The target was a GIY-YIG domain-containing protein from Leptospira wolffii.

Target sequence: MASNYNGEEIPAFSEIIDSAKTNINKVKIGEYGFFQFYKENGKEYSLYLSNLNPSVKLDHESKKDFKGLYILSDEGVVQYVGISKNVLLRIKQHFVSNSHYSASLVYLMALKEHEDSERAKGKNEKYKYKDLRKDLPNFDDFRKIQQEVMRDRWRISFIPEEKSFHLHVLETYAACELKAKWNSFQTH

Starting minibinder sequence: MEELKEEIEAMKEWAIQKLNRFRDEKLKNAKSKKDKKVIRKAVKEFKKEMIEHIESLIEEEEE

The predicted pose of the binder on its target:
């Protein structure tokens, strides 16, 4: 049963899950490559919307982005699921930014790589992923290589979703259902 | 077997964390004590149902 909050309808969980299942069944994993949306222009990447599926409704104010869920995959294997009010901007942050805060997925990967390296040396340190401001040795080198691989090889899929309750439940549902590799590492 | 169990527990923990953050964001904008109670109750139900869903994925994998 739906409930009301401050004039806003809160849908029943079953309705939200049914919506999530429908969206997951329809999404084309690996639909887009990074360079279908972004073209390198000197030191920056310029956004191009001509390749976006026409059914995706852009934000009426900005005309350049949308709210929803994104799915990152590598050769058909889902790597990461995230949500944003500005999905295209968030993709750029993951694939291009040099900040561990903005390129948070690459930071998680670098943290895991560092943890594994220390364990191989006989150290058993565990790092807290919730402090994304922590500097890691060699993060810049790792980031540059990993982001190049992502831009060249990884694929991107989208599920537009404007409704906040649907979107947040969709994030957790999609990550679990698609067995996204990196999402659960955020709690280590 | 232990890997699958660890992955399931990590997924549960992650899901709880994400839903708690969503709850806190909605509470930040709530205007009344009544609205806060509605939000807390809804998210509590979402967390319970999401945990059960994650556990059902184990059953699908075993079949």

All structures and binding outcomes described here were predicted by computation, not measured.

In the first trial, mutating binder glutamate 13 to serine neither tightened nor loosened the predicted grip on the target. Glu13, in the first helix, had rested against target Thr187, whereas the serine hydrogen-bonded to target Gln186. Binder Asn29 and Lys31 also gained contacts with target Asn6. These changes brought no net benefit, and the starting design remained the running best.

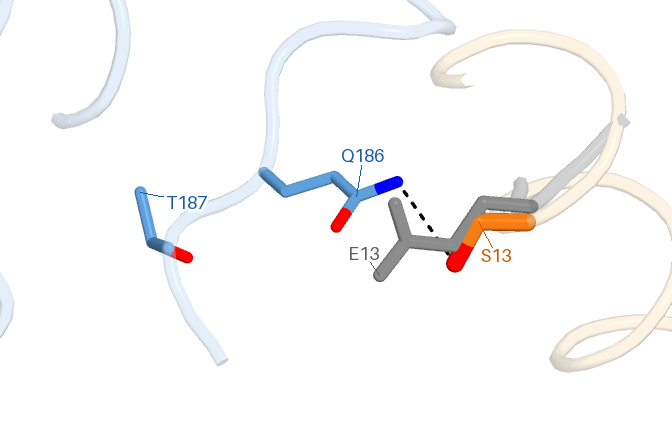
Binder glutamate 13 (gray) to serine (orange), with target Gln186 and Thr187 in blue. Here and below, any dashes link polar atoms that lie close in one sampled model; some don't hold up in repeat predictions, and the text doesn't count them.

After mutation of tryptophan 14 to tyrosine, the binder showed about the same computed affinity as the running best. Trp14 had spanned target Glu171, Thr172, Ala175, Asn183, Ser184 and Thr187, hydrogen-bonding to the Asn183 backbone. The smaller ring still met Thr172, Ala175 and Asn183 and formed a hydrogen bond to the last, which suggested that it preserved what mattered most. Tryptophan was retained.

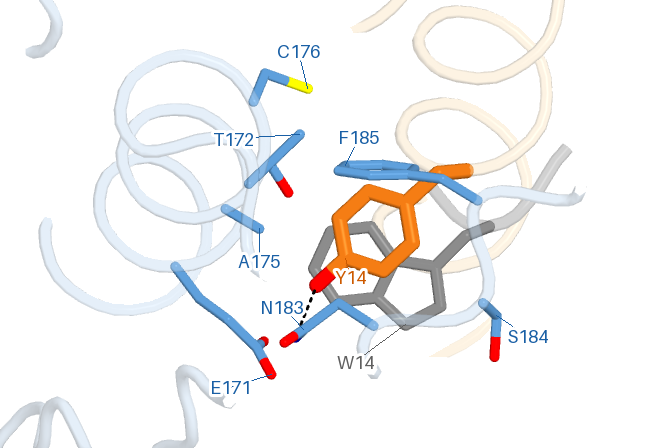
Binder tryptophan 14 to tyrosine, near target Thr172, Ala175 and Asn183.

With phenylalanine 22 changed to arginine, the binder was predicted to bind far less avidly, and the mutation was discarded. Phe22 had lain against target Ser164, Phe165 and His168. The variant could not be placed reliably on the target, so its contacts were unknown, but a charged group was probably a poor match for this partly aromatic surface.

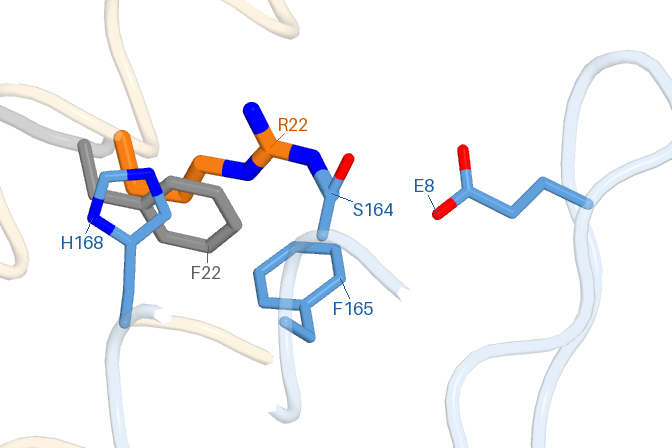
Binder phenylalanine 22 to arginine, with target Glu8, Ser164, Phe165 and His168.

Following mutation of alanine 30 to serine, the binder was expected to bind about as tightly as the running best. This loop residue only grazed target Tyr5 in either form, apparently leaving the added hydroxyl little to do. Alanine stayed.

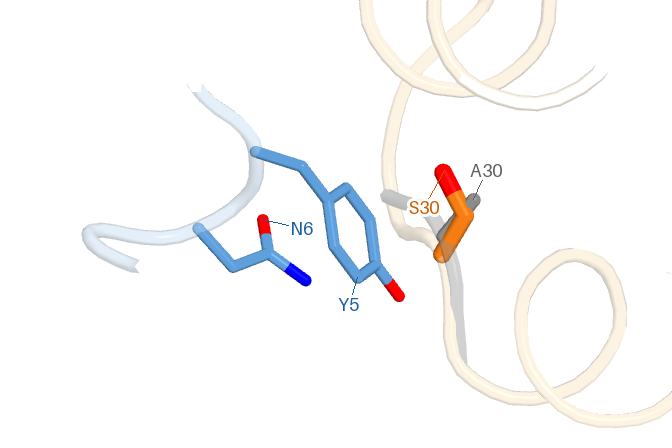
Binder alanine 30 to serine, beside target Tyr5 and Asn6.

The modelled grip loosened when binder lysine 26 was changed to arginine. Lys26, late in the first helix, had made a backbone hydrogen bond to target Tyr5 and leaned on target Phe165. Arginine touched and hydrogen-bonded to Tyr5 and formed a salt bridge with target Glu8, but left Phe165, while binder Glu13 parted from target Thr187. The lost packing may have outweighed the new charge pair, and lysine was kept.

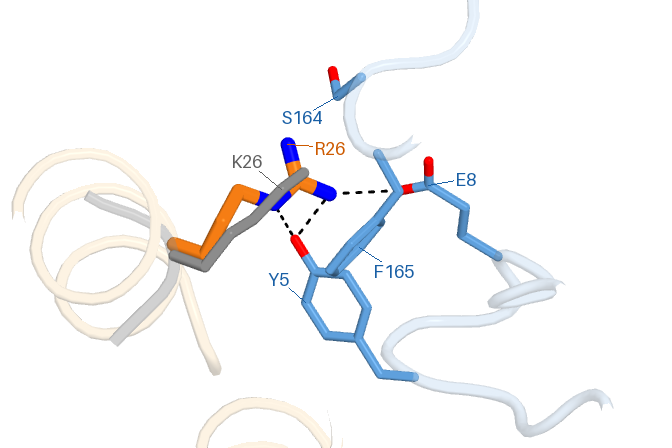
Binder lysine 26 to arginine, with target Tyr5, Glu8, Ser164 and Phe165.

After mutation of aspartate 35 to glycine, the binder's predicted affinity was on a par with the running best. Removing this side chain from the second helix nearly abolished its contact with target Tyr5, while binder Ala42 came against target Ile10, perhaps in compensation. The mutation was not carried forward.

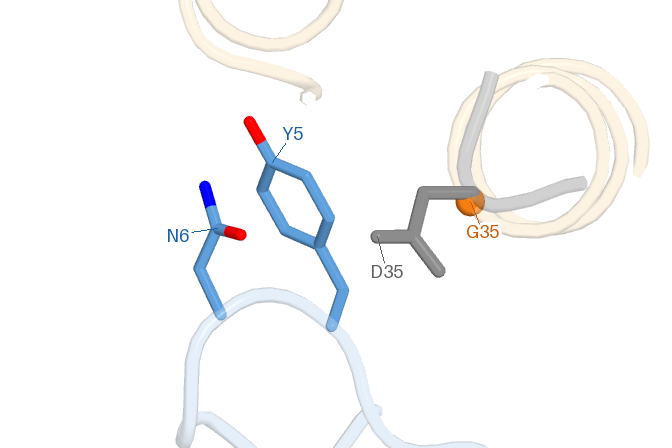
Binder aspartate 35 to glycine, beside target Tyr5 and Asn6.

With two mutations, methionine 11 to valine and phenylalanine 46 to methionine, the binder was predicted to bind less avidly. Met11 had reached target Cys176 and Ser184, which the shorter valine scarcely met. In the second helix, Phe46 had covered the hydrophobic target residues Phe13, Ile16, Phe165 and Val169, and methionine gave up Ile16. Either reduction in packing could have been responsible, and neither mutation was kept.

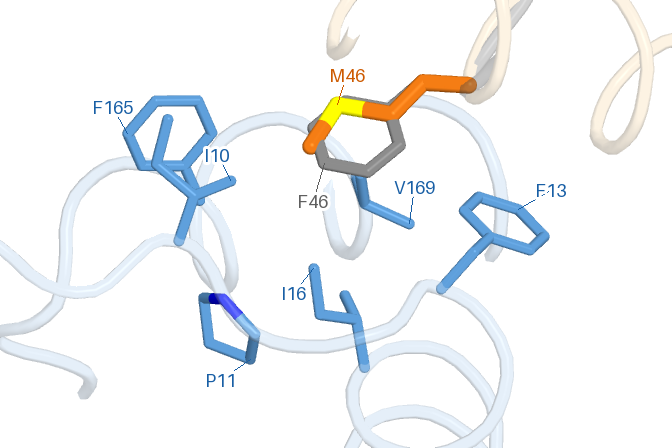
Binder phenylalanine 46 to methionine, among target Phe13, Ile16, Phe165 and Val169.

Following mutation of glutamate 61 to aspartate, the binder was computed to bind about as tightly as before. Glu61 had formed a salt bridge with target Lys179, whereas the shorter aspartate found no stable partner. The bridge therefore seemed to contribute little, as is common for charge pairs exposed to water. The running best was unchanged.

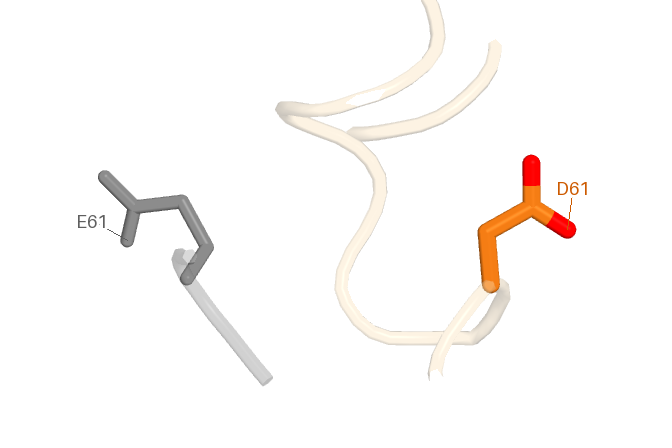
Binder glutamate 61 to aspartate, with the old binder laid onto the new pose and no target residue near enough to draw.

The predicted grip loosened greatly when binder phenylalanine 22 to leucine was combined with phenylalanine 46 to lysine, and the pair was dropped. Both original rings had touched target Phe165 and its neighbours, but the variant yielded no trustworthy complex. Burying a lysine among hydrophobic residues would be costly, although this trial alone could not separate the two mutations.

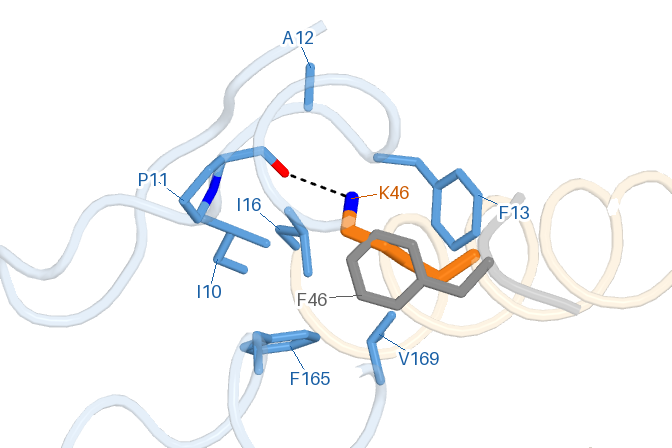
Binder phenylalanine 46 to lysine, with target Phe13, Ile16, Phe165 and Val169.

After mutation of alanine 15 to phenylalanine, the binder showed a gain in predicted affinity and became the running best. Ala15, in the first helix, had touched only target Thr172, and the ring extended that contact to Cys176. Binder Leu19 also met Thr172, although binder Leu57 lost Cys176. The larger nonpolar side chain probably filled space that alanine had left against this target helix.

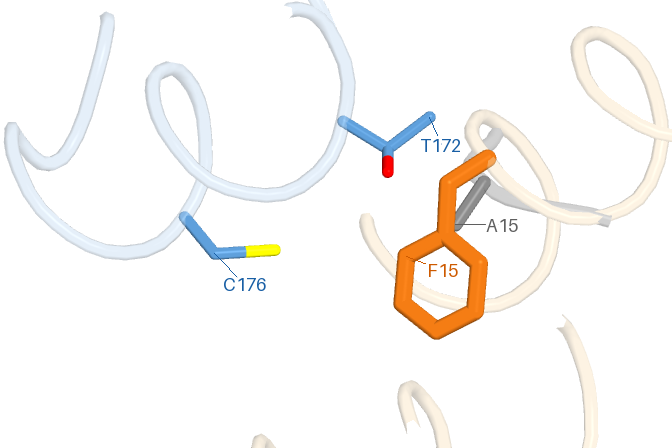
Binder alanine 15 to phenylalanine, against target Thr172 and Cys176.

With lysine 31 changed to phenylalanine, the binder was expected to bind less avidly than the new running best. The loop lysine had rested on target Asn6, and phenylalanine kept this contact while adding a backbone hydrogen bond. Elsewhere, binder Ile39 gained target Phe165, but binder Phe15, Leu19 and Lys26 lost target Cys176, Thr172 and Phe165, respectively. These scattered losses may have reflected a less favorable seating of the helices, and lysine was retained.

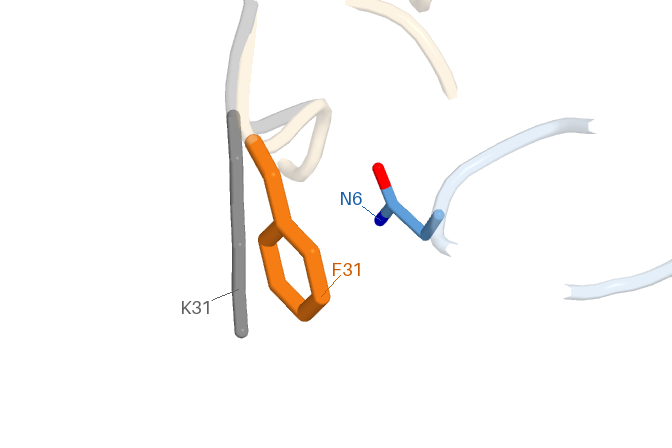
Binder lysine 31 to phenylalanine, beside target Asn6.

Following mutation of aspartate 35 to valine, the binder was predicted to bind less tightly, so aspartate stayed. In the running best, Asp35 touched target Tyr5 and also hydrogen-bonded to the backbone of target Asn6. Valine kept only the Tyr5 contact. Loss of the bond was a plausible cause, since glycine had been tolerated in the starting design, which lacked it.

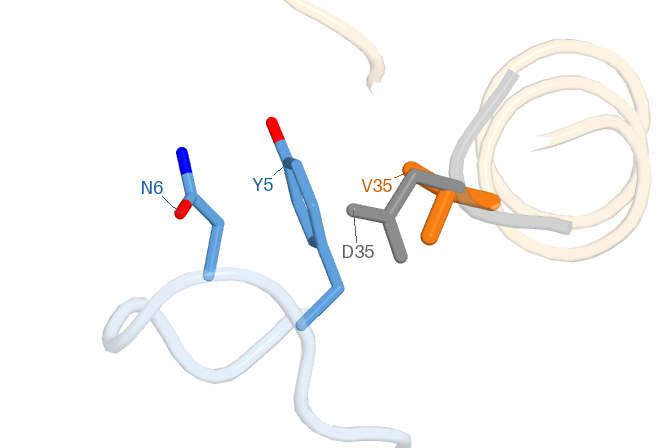
Binder aspartate 35 to valine, beside target Tyr5 and Asn6.

The modelled grip tightened when binder phenylalanine 22 to leucine was tried alone, and this variant became the running best. Leucine met the same target residues, Ser164, Phe165 and His168. Along the first helix, binder Ala10 gained target Ser184, binder Phe15 gained target Val169, and binder Met11 exchanged target Cys176 for Asn183. Binder Trp14 lost target Ser184 and its hydrogen bond to Asn183. A smaller hydrophobic residue may have let the helix settle differently. The result also pointed to Lys46 as the liability in the earlier pairing, though that design had lacked Phe15.

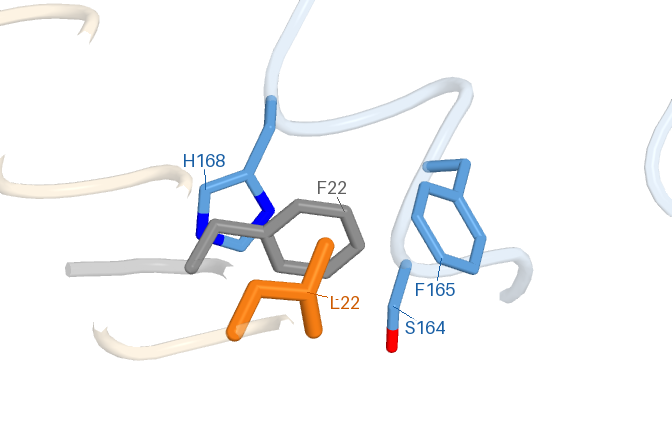
Binder phenylalanine 22 to leucine, against target Ser164, Phe165 and His168.

After the mutations phenylalanine 46 to tyrosine and glutamate 61 to asparagine, the binder gained computed affinity, and both were carried forward. Tyr46 retained target Phe13, Ile16 and Phe165 and hydrogen-bonded to the backbone of target Pro11, although both it and binder Ala42 no longer lay against target Ile10. Asn61 stayed beside target Lys179 and added a hydrogen bond to the backbone of target Cys176. Either new bond could have helped, as neither mutation was tested alone.

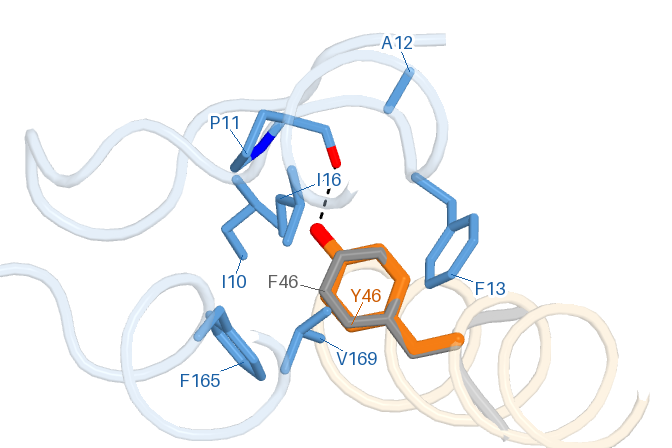
Binder phenylalanine 46 to tyrosine, among target Pro11, Phe13, Ile16 and Phe165.

With alanine 10 changed to glutamine and tyrosine 46 to serine, the binder was predicted to bind far less avidly, and both mutations were rejected. No reliable binding arrangement emerged. Serine was presumably too small to replace the ring against target Phe13, Ile16 and Phe165, while glutamine might have crowded target Ser184, where alanine had fitted.

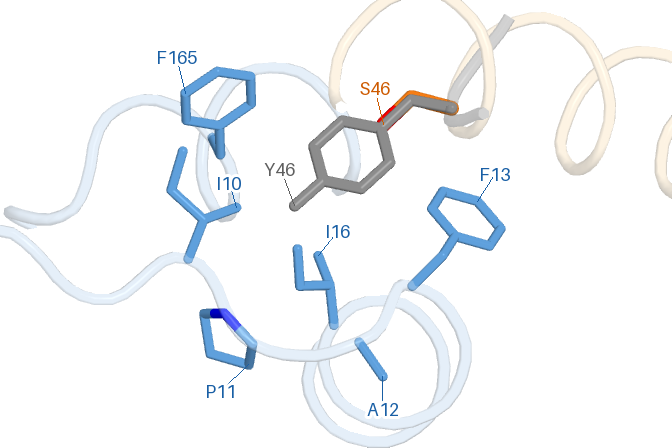
Binder tyrosine 46 to serine, with target Pro11, Phe13, Ile16 and Phe165.

Following the mutations alanine 42 to glycine and methionine 50 to valine, the binder was expected to bind far less tightly, and the running best stood. Ala42 had only brushed target Ile10, whereas Met50 had bridged target Phe13, Ile17, Thr172 and Tyr173. The variant's placement was too uncertain to assign contacts. Valine may have lacked the necessary reach, and glycine may have destabilized the second helix.

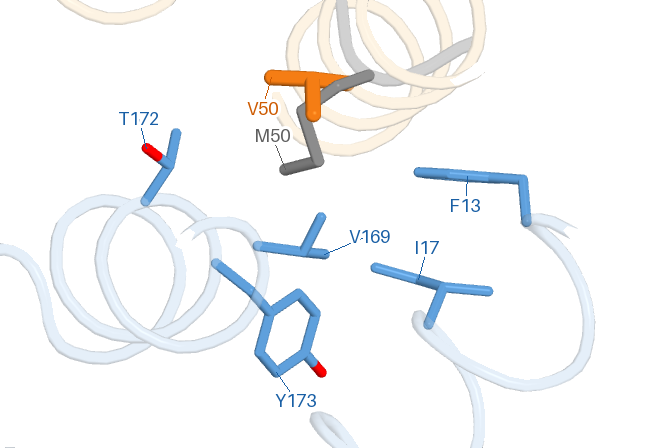
Binder methionine 50 to valine, with the variant laid onto the earlier pose near target Phe13, Ile17, Thr172 and Tyr173.

The best design overall thus combined alanine 15 to phenylalanine, phenylalanine 22 to leucine, phenylalanine 46 to tyrosine and glutamate 61 to asparagine. It was predicted to bind far better than the starting design, with a confidently modelled interface.

Final sequence: MEELKEEIEAMKEWFIQKLNRLRDEKLKNAKSKKDKKVIRKAVKEYKKEMIEHIESLIEENEE

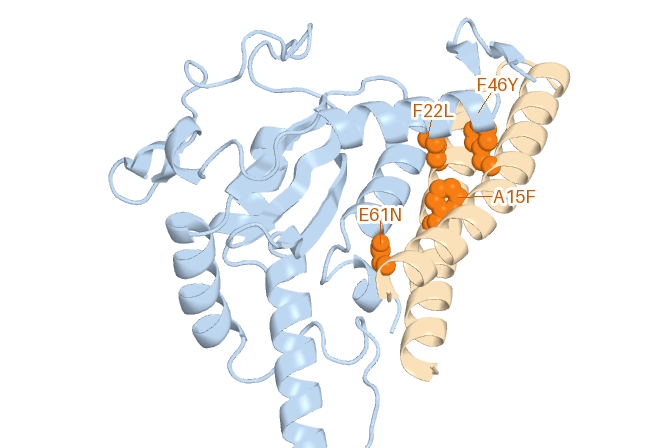
The final complex, with the target pale blue, the binder pale orange and the side chains that differ from the start as orange spheres.

Overall, the predictions favored a hydrophobic binder face spanning the target helices around Phe13 and from Phe165 to Cys176. On the binder's first helix, this meant tryptophan or tyrosine at position 14, phenylalanine at 15, leucine at 22 and lysine rather than arginine at 26. On the second, it meant an aromatic ring at 46 and probably the long side chain of Met50. Hydrogen bonds to the target backbone, made by the jointly introduced Tyr46 and Asn61, appeared more useful than peripheral salt bridges. The predictions disfavored arginine at binder position 22, phenylalanine at 31 and valine at 35 and, on the weaker evidence of paired mutations, a charge at 46 or smaller side chains at 11, 46 and 50.